Client: The target is a TRAM domain-containing protein from Planctomycetia, possibly a single domain of it: MTAEKFETVLDEIRLRQGTRNPVVQLDTAGRTIRGRVGDFVVDRSSRRPHSPFGIVSIEQPGLVPGPLLLVQVADILEDGVREVPARRAALAGSGV

The starting binder is this nanobody: QVKLEESGGGLVQAGGSLRLSCAASERPFDRFQMAWFRQAPGAEREFVAVIVWGADFTYYADSVKGRFTISRDNAKVTVYLQMNNLKREDTAVYFCAVLLLDGYVTIPSGYEYWGQGTQVTVSS

Co-folded model of the target and the binder:
């Protein structure tokens, strides 16, 4: 998926849940990733304005300090961003 | 094969500063991650800092935030670790490592290439 599309989808989830750091599920060709969105960074040094490089950081609970996963947005499938509802995300976070 | 060469380690008094360097023999991809890990005697390797090549993203272990700064020189394919206000607990062998793919950047097992390490010793 493009960095622009990912930013739009993420901002819609942020607005619906009232948080900058929602829990999401990301489907890539190689795996499914579930965790709390940390940062989203776009490298706009690309000379093609419609293909900027995007990276999203995902914090996965269960380890302290929890592992930080970096995901290239280009590896996320076009419909590969799934919202985890805030109620379910809060229960998962509190159970650890 | 990417070869990593660390330098800049040594003996320093507590409160002092050191700058570590890690030169890569070649640029493996347009985008990759370079990190510093450290290992004290009898301990497991612990994450220190990471920088993403191709984006302005850095991340630090809580124990070094505000004291250490990771940076890069793109032309030299070299990463640096500026270590300020050094403490005795910073005494370790410091390793440079490269992660070529998406992965857990804070976990040693995710990294494909490792340097030989450089010793940092902080005296009281």
């Amino acid at each position: 998926m493009t960095a622009e599309k990912f930013e739009t989808v993420l901002d819609e989830i942020r607005l619906r849940q009232g948080t900058r750091n929602p829990v999401v599920q990301l489907d890539t060709a190689g795996r499914t990733i579930r965790g709390r969105v940390g940062d989203f960074v776009v490298d706009r040094s690309s000379r093609r304005p419609h293909s900027p490089f995007g990276i999203v950081s995902i914090e996965q609970p269960g380890l302290v300090p929890g592992p930080l996963l970096l995901v290239q947005v280009a590896d996320i499938l076009e419909d590969g961003v799934r919202e985890v509802p805030a109620r379910r995300a809060a229960l998962a976070g509190s159970g650890v | 094969q990417v070869k990593l060469e660390e330098s800049g380690g040594g003996l320093v008094q507590a409160g002092g500063s050191l700058r570590l360097s890690c030169a890569a023999s070649e640029r493996p991809f347009d985008r990759f991650q370079m990190a510093w890990f450290r290992q004290a005697p009898g301990a497991e390797r612990e994450f220190v800092a990471v920088i993403v090549w191709g984006a302005d993203f850095t991340y630090y272990a809580d124990s070094v935030k505000g004291r250490f700064t990771i940076s890069r020189d793109n032309a030299k394919v070299t990463v640096y670790l500026q270590m300020n206000n050094l403490k005795r607990e910073d005494t370790a062998v410091y390793f440079c490592a490269v992660l070529l793919l998406d992965g857990y950047v804070t976990i040693p097992s995710g990294y494909e290439y490792w340097g030989q390490g450089t010793q940092v010793t902080v005296s009281s």

Which site are we discussing?

Consultant: Mainly a surface of target strands, with hydrophobic V41, I55 and P67 through V71, plus F53 in a loop. Its polar residues include D39, D43, Q60, Q72 and D75. Numbering is sequential along each chain, not an antibody scheme. All structures and binding effects here come from computation, not measurement.

Client: With D102->Q, G103->Y and Y104->L in CDR3, does the nanobody bind more tightly or more loosely?

Consultant: More loosely, by prediction. Neither version has a reliable placement on the target, so contacts cannot explain it. The start remains the parent sequence, meaning the best design so far.

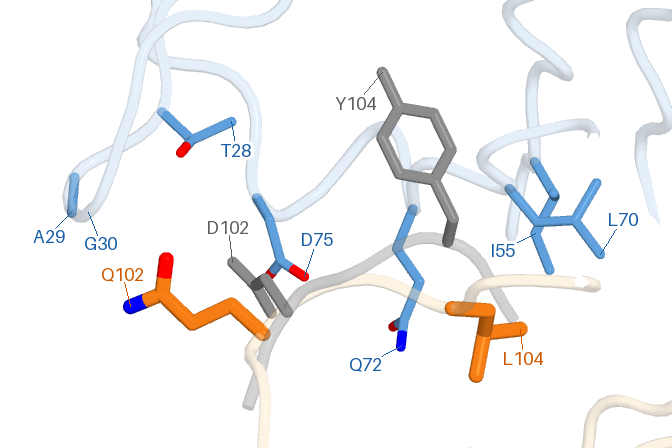
D102->Q and Y104->L near target I55, L70, Q72 and D75, with the old binder laid onto the new pose, old side chains gray, new ones orange and target residues blue. The close-ups each come from a single predicted structure, whose polar contacts are dashed; a bond that most other predictions lack is treated as absent in the text.

Client: Does Y104->L alone bind less or more avidly?

Consultant: About equally in the prediction, still without a dependable pose, and it is not kept. The previous loss therefore probably involves the other two edits.

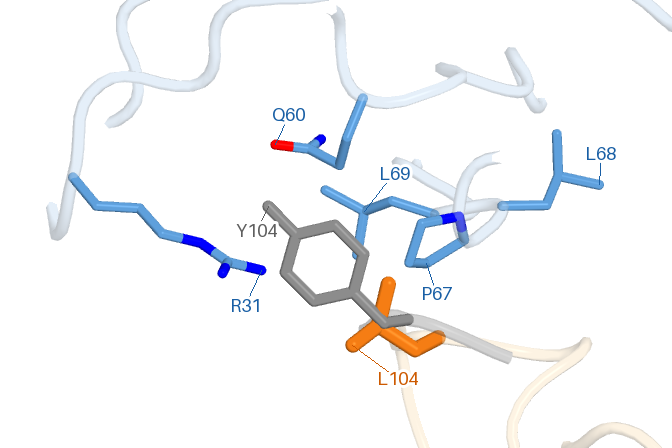
Y104->L beside target Q60, P67, L68 and L69.

Client: Is R31->Q in CDR1 worth it?

Consultant: Not for binding; no change is expected. The placement stays uncertain, and the parent sequence stands.

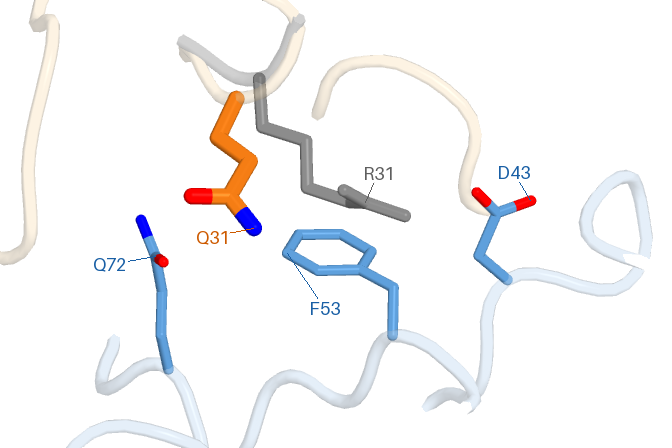
R31->Q near target D43, F53 and Q72.

Client: Is R31->Q with G54->Y in CDR2 and T106->V in CDR3 likely to be stickier?

Consultant: No, it is predicted to be less sticky. Without a trustworthy pose, I cannot say why.

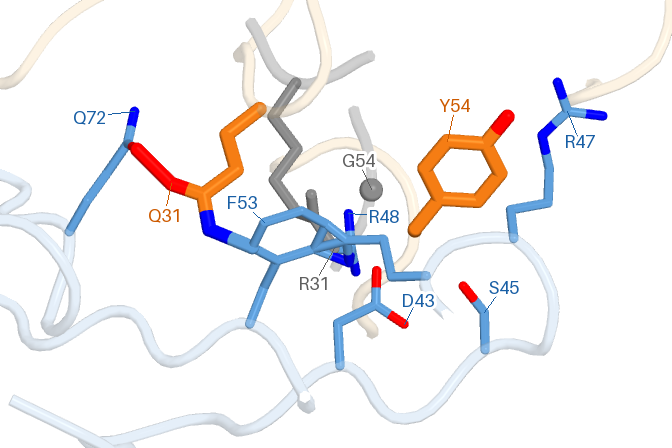
G54->Y and R31->Q near target D43, R47, R48, F53 and Q72.

Client: Is T106->N an upgrade?

Consultant: Yes, a predicted upgrade, and it joins the parent sequence. A credible pose now appears, with N106 hydrogen-bonding to the backbone of target G66 and L68 and resting against P67 and L68. Asparagine's amide plausibly reaches backbone groups that threonine cannot.

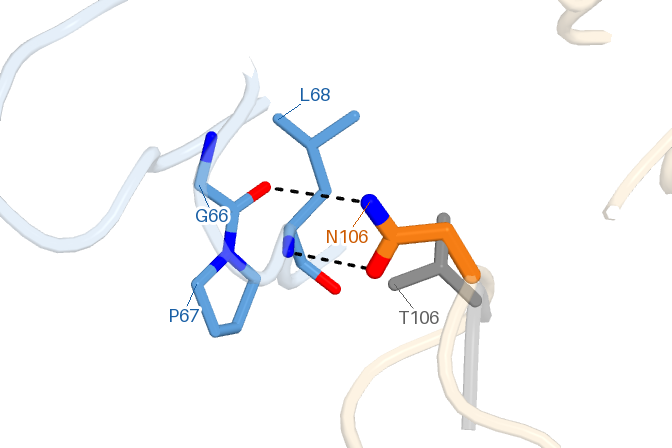
T106->N beside target G66, P67 and L68.

Client: Does V105->D, next door, tighten or loosen binding?

Consultant: It loosens predicted binding greatly. V105 pairs its backbone with target L68 and lies against L68 and L70; with aspartate, the pose becomes unreliable. Burying a charge between leucines is probably too costly, so valine stays.

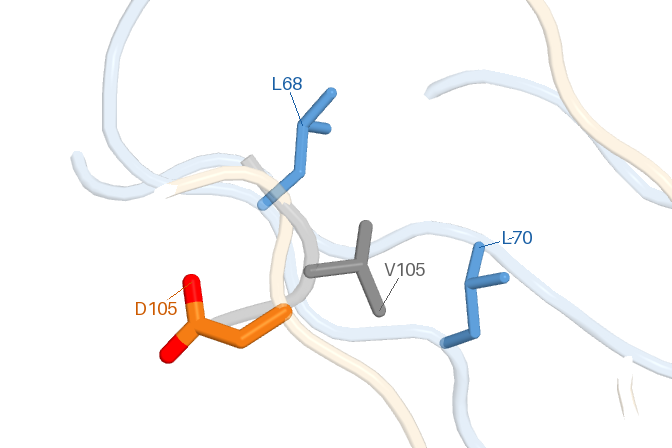
V105->D beside target L68 and L70, with the variant laid onto the earlier design's pose.

Client: Does F57->Y in CDR2 bind less or more avidly?

Consultant: More avidly, as modelled, so it is carried forward. The ring keeps its contacts with target V41 and I55, adds D39 and L70, and hydrogen-bonds to D39. Tyrosine seems suited to a hydrophobic patch with a polar rim.

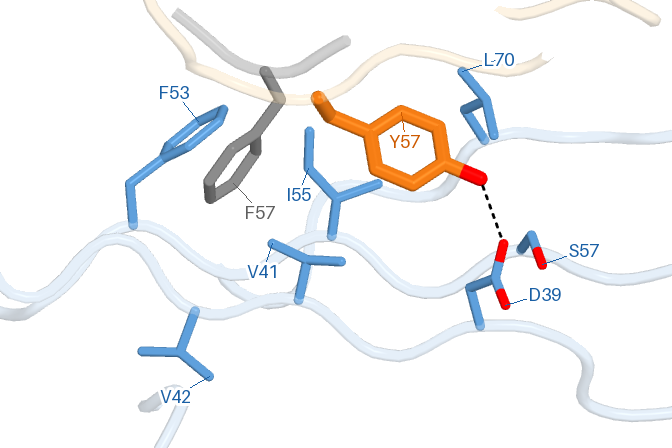
F57->Y among target D39, V41, I55 and L70.

Client: Is G103->R in CDR3 worth making?

Consultant: Probably not; binding is predicted to fall. Both residues only graze target L68 and L69, so the contacts leave this unexplained. The loop may need glycine's flexibility.

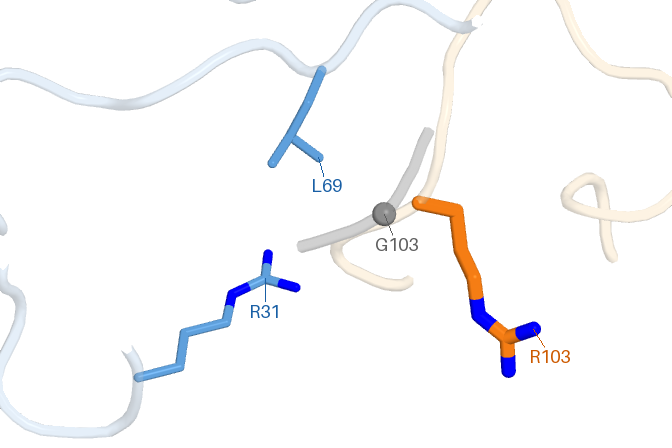
G103->R near target R31 and L69.

Client: Would Y104->F make it stickier?

Consultant: No, binding is expected to stay about level. Either ring lies against target Q60, P67, L68 and L69, suggesting the hydroxyl matters little here. Binder D56 gains a backbone hydrogen bond to target D43 without evident benefit. The parent sequence keeps tyrosine.

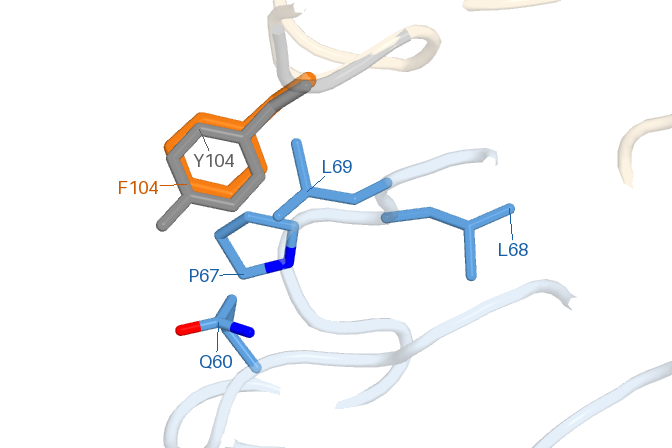
Y104->F beside target Q60, P67, L68 and L69.

Client: Does V105->H improve on the parent sequence?

Consultant: No, it is a computed downgrade. Histidine still touches target L68 but loses valine's backbone pairing and L70 contact. Binder Y57 also loses its bond to D39, though binder Q33 reaches L70. Like aspartate, histidine seems a poor substitute for a compact hydrophobic side chain.

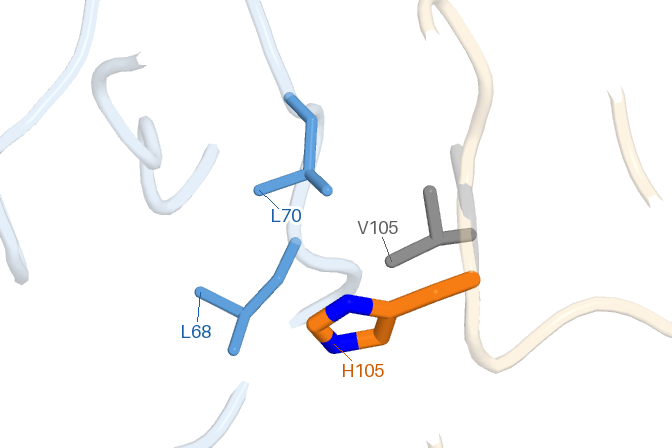
V105->H beside target L68 and L70.

Client: Is binding tighter or looser with D102->S in CDR3?

Consultant: Tighter, the prediction says, and serine is adopted. D102 makes a backbone hydrogen bond to target R31 but sits near the negative target D75. Serine instead hydrogen-bonds to target Q72 and presumably relieves the repulsion. Binder Q33 gains contact with L70, while Y104 leaves L68 and Y57 loses its D39 bond, which thus looks dispensable.

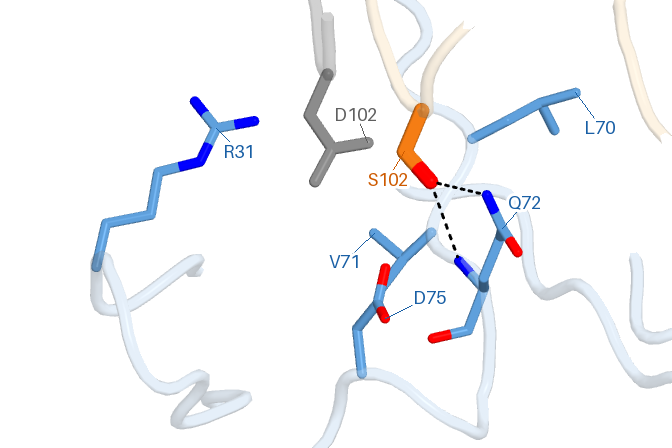
D102->S near target R31, Q72 and D75.

Client: Does A55->V in CDR2 bind less or more avidly?

Consultant: Less avidly, as computed, so the parent sequence stands. Alanine touches only target F53; valine adds V41, D43 and I55, while binder N106 and I107 gain contact with L68 and P67, respectively. These added contacts do not explain the loss.

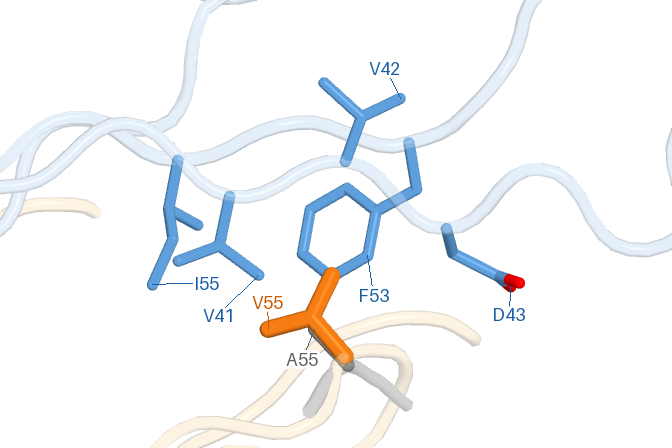
A55->V among target V41, D43, F53 and I55.

Client: What about A55->V together with F29->S and Q33->A in CDR1? Worth it?

Consultant: Probably, yes. A gain is predicted, and all three enter the parent sequence. V55 extends beyond target F53 to V41, V42, D43 and I55. Binder position 29 has no lasting contact either way, and position 33 gives up target L70. Binder L101 now meets L70 and makes a backbone hydrogen bond to Q72; binder R31 also meets Q72, while S102 loses its earlier bond there.

Since valine alone scores worse, the CDR1 edits evidently matter. Trimming Q33 may let the loops settle differently, but neither edit is isolated.

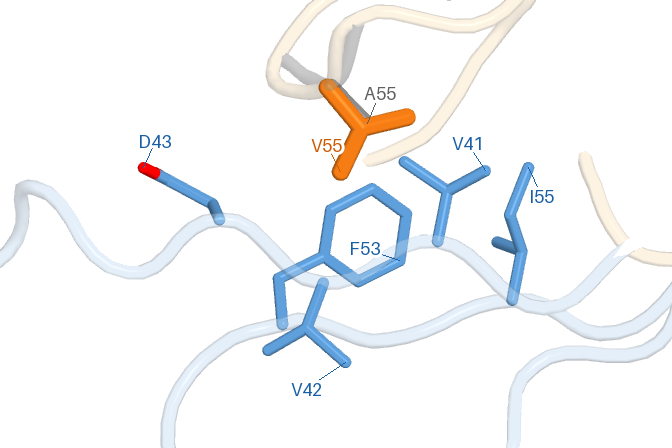
A55->V among target V41, V42, D43, F53 and I55.

Client: Is L101->Q in CDR3 likely to be stickier?

Consultant: No, far less sticky by prediction. Leucine lies against target L70 and Q72, whereas glutamine only brushes Q72 and loses the backbone bond. A polar amide probably cannot replace that hydrophobic fit.

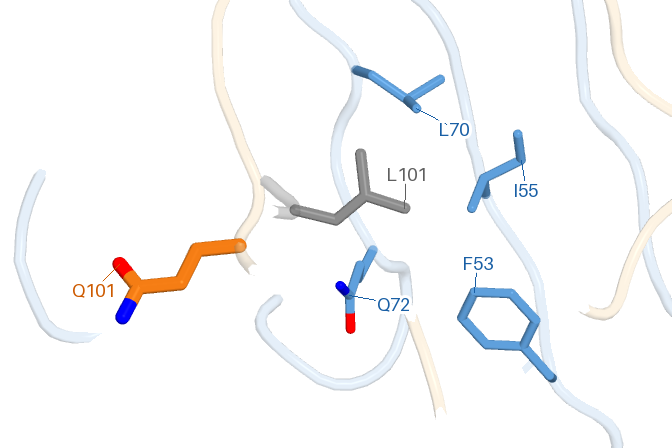
L101->Q near target F53, I55, L70 and Q72.

Client: Is L101->F an upgrade?

Consultant: No, a modelled downgrade. Phenylalanine retains target L70 and Q72 and adds F53 and I55, and binder V52 reaches F53. But the backbone bond to Q72 disappears, perhaps because the bulkier ring shifts the loop. Leucine stays.

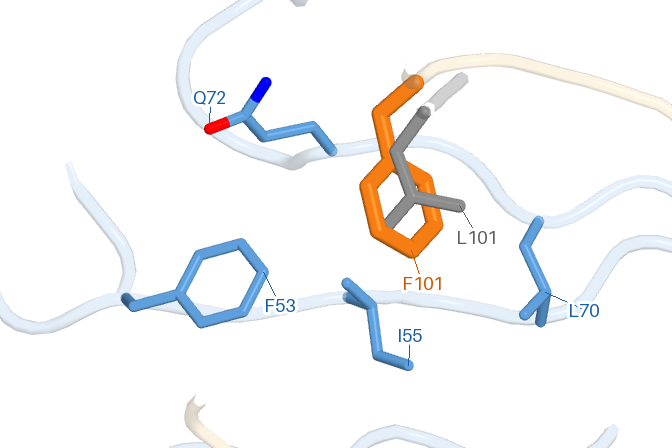
L101->F near target F53, I55, L70 and Q72.

Client: Do G54->N in CDR2 with L101->S and I107->T in CDR3 tighten or loosen binding?

Consultant: Predicted binding is much looser. N54 settles against target F53, which glycine only skims, but S101 loses L70 and the Q72 bond, and T107 scarcely reaches P67, where isoleucine rests. Binder R31 leaves F53 and Q72, and Y104 leaves Q60, although binder F32 picks up I55, L70 and Q72. Losing leucine is a plausible cause, but the edits cannot be separated.

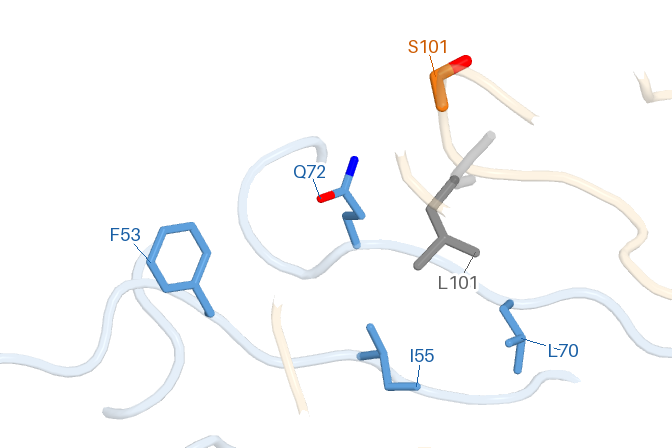
L101->S near target F53, I55, L70 and Q72.

Client: Does a design with L101->Y, G103->I and Y104->D bind less or more avidly?

Consultant: Far less avidly, as modelled. Y101 touches target Q72 but loses L70 and the backbone bond. I103 preserves the backbone pairing that glycine now has with L70. D104 keeps only L69, giving up P67 and tyrosine's hydrogen bond to Q60. Binder V52 gains F53, but the lost CDR3 contacts probably outweigh that, with no single edit clearly responsible.

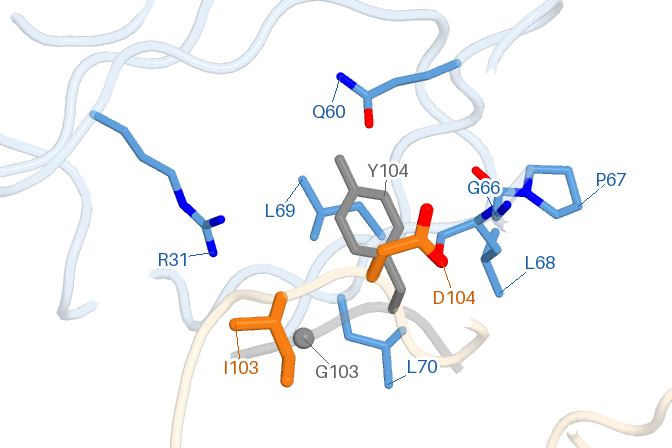
Y104->D and G103->I near target Q60, P67, L68, L69 and L70.

Client: Which design is best overall?

Consultant: The one carrying F29->S, Q33->A, A55->V, F57->Y, D102->S and T106->N. Its interface is confidently modelled, and its predicted binding is far better than the start's: QVKLEESGGGLVQAGGSLRLSCAASERPSDRFAMAWFRQAPGAEREFVAVIVWGVDYTYYADSVKGRFTISRDNAKVTVYLQMNNLKREDTAVYFCAVLLLSGYVNIPSGYEYWGQGTQVTVSS

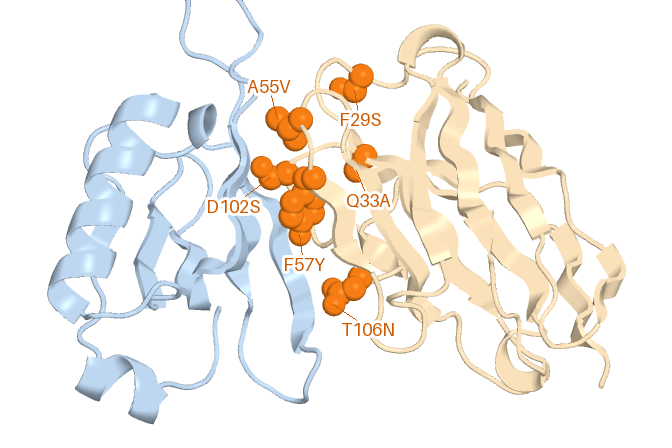
The whole final complex, with the target pale blue, the binder pale orange and side chains that differ from the start as orange spheres.

Client: What does this target want from a binder?

Consultant: The predictions favor a CDR3 running along target G66 to Q72, with binder G103 and V105 pairing backbone to backbone with L70 and L68. They prefer leucine at 101, a small uncharged serine at 102, glycine at 103, compact hydrophobic valine at 105 and asparagine at 106 to bond with the target backbone. Either tyrosine or phenylalanine serves at 104, and I107 covers target P67.

In CDR2, they favor tyrosine at 57 over target V41 and I55, and valine at 55 only alongside the CDR1 edits. They argue against an acid near target D75, polar or aromatic replacements at 101 and 105, and bulk at 103. Extra contacts alone do not ensure better predicted binding, particularly when a backbone hydrogen bond is lost.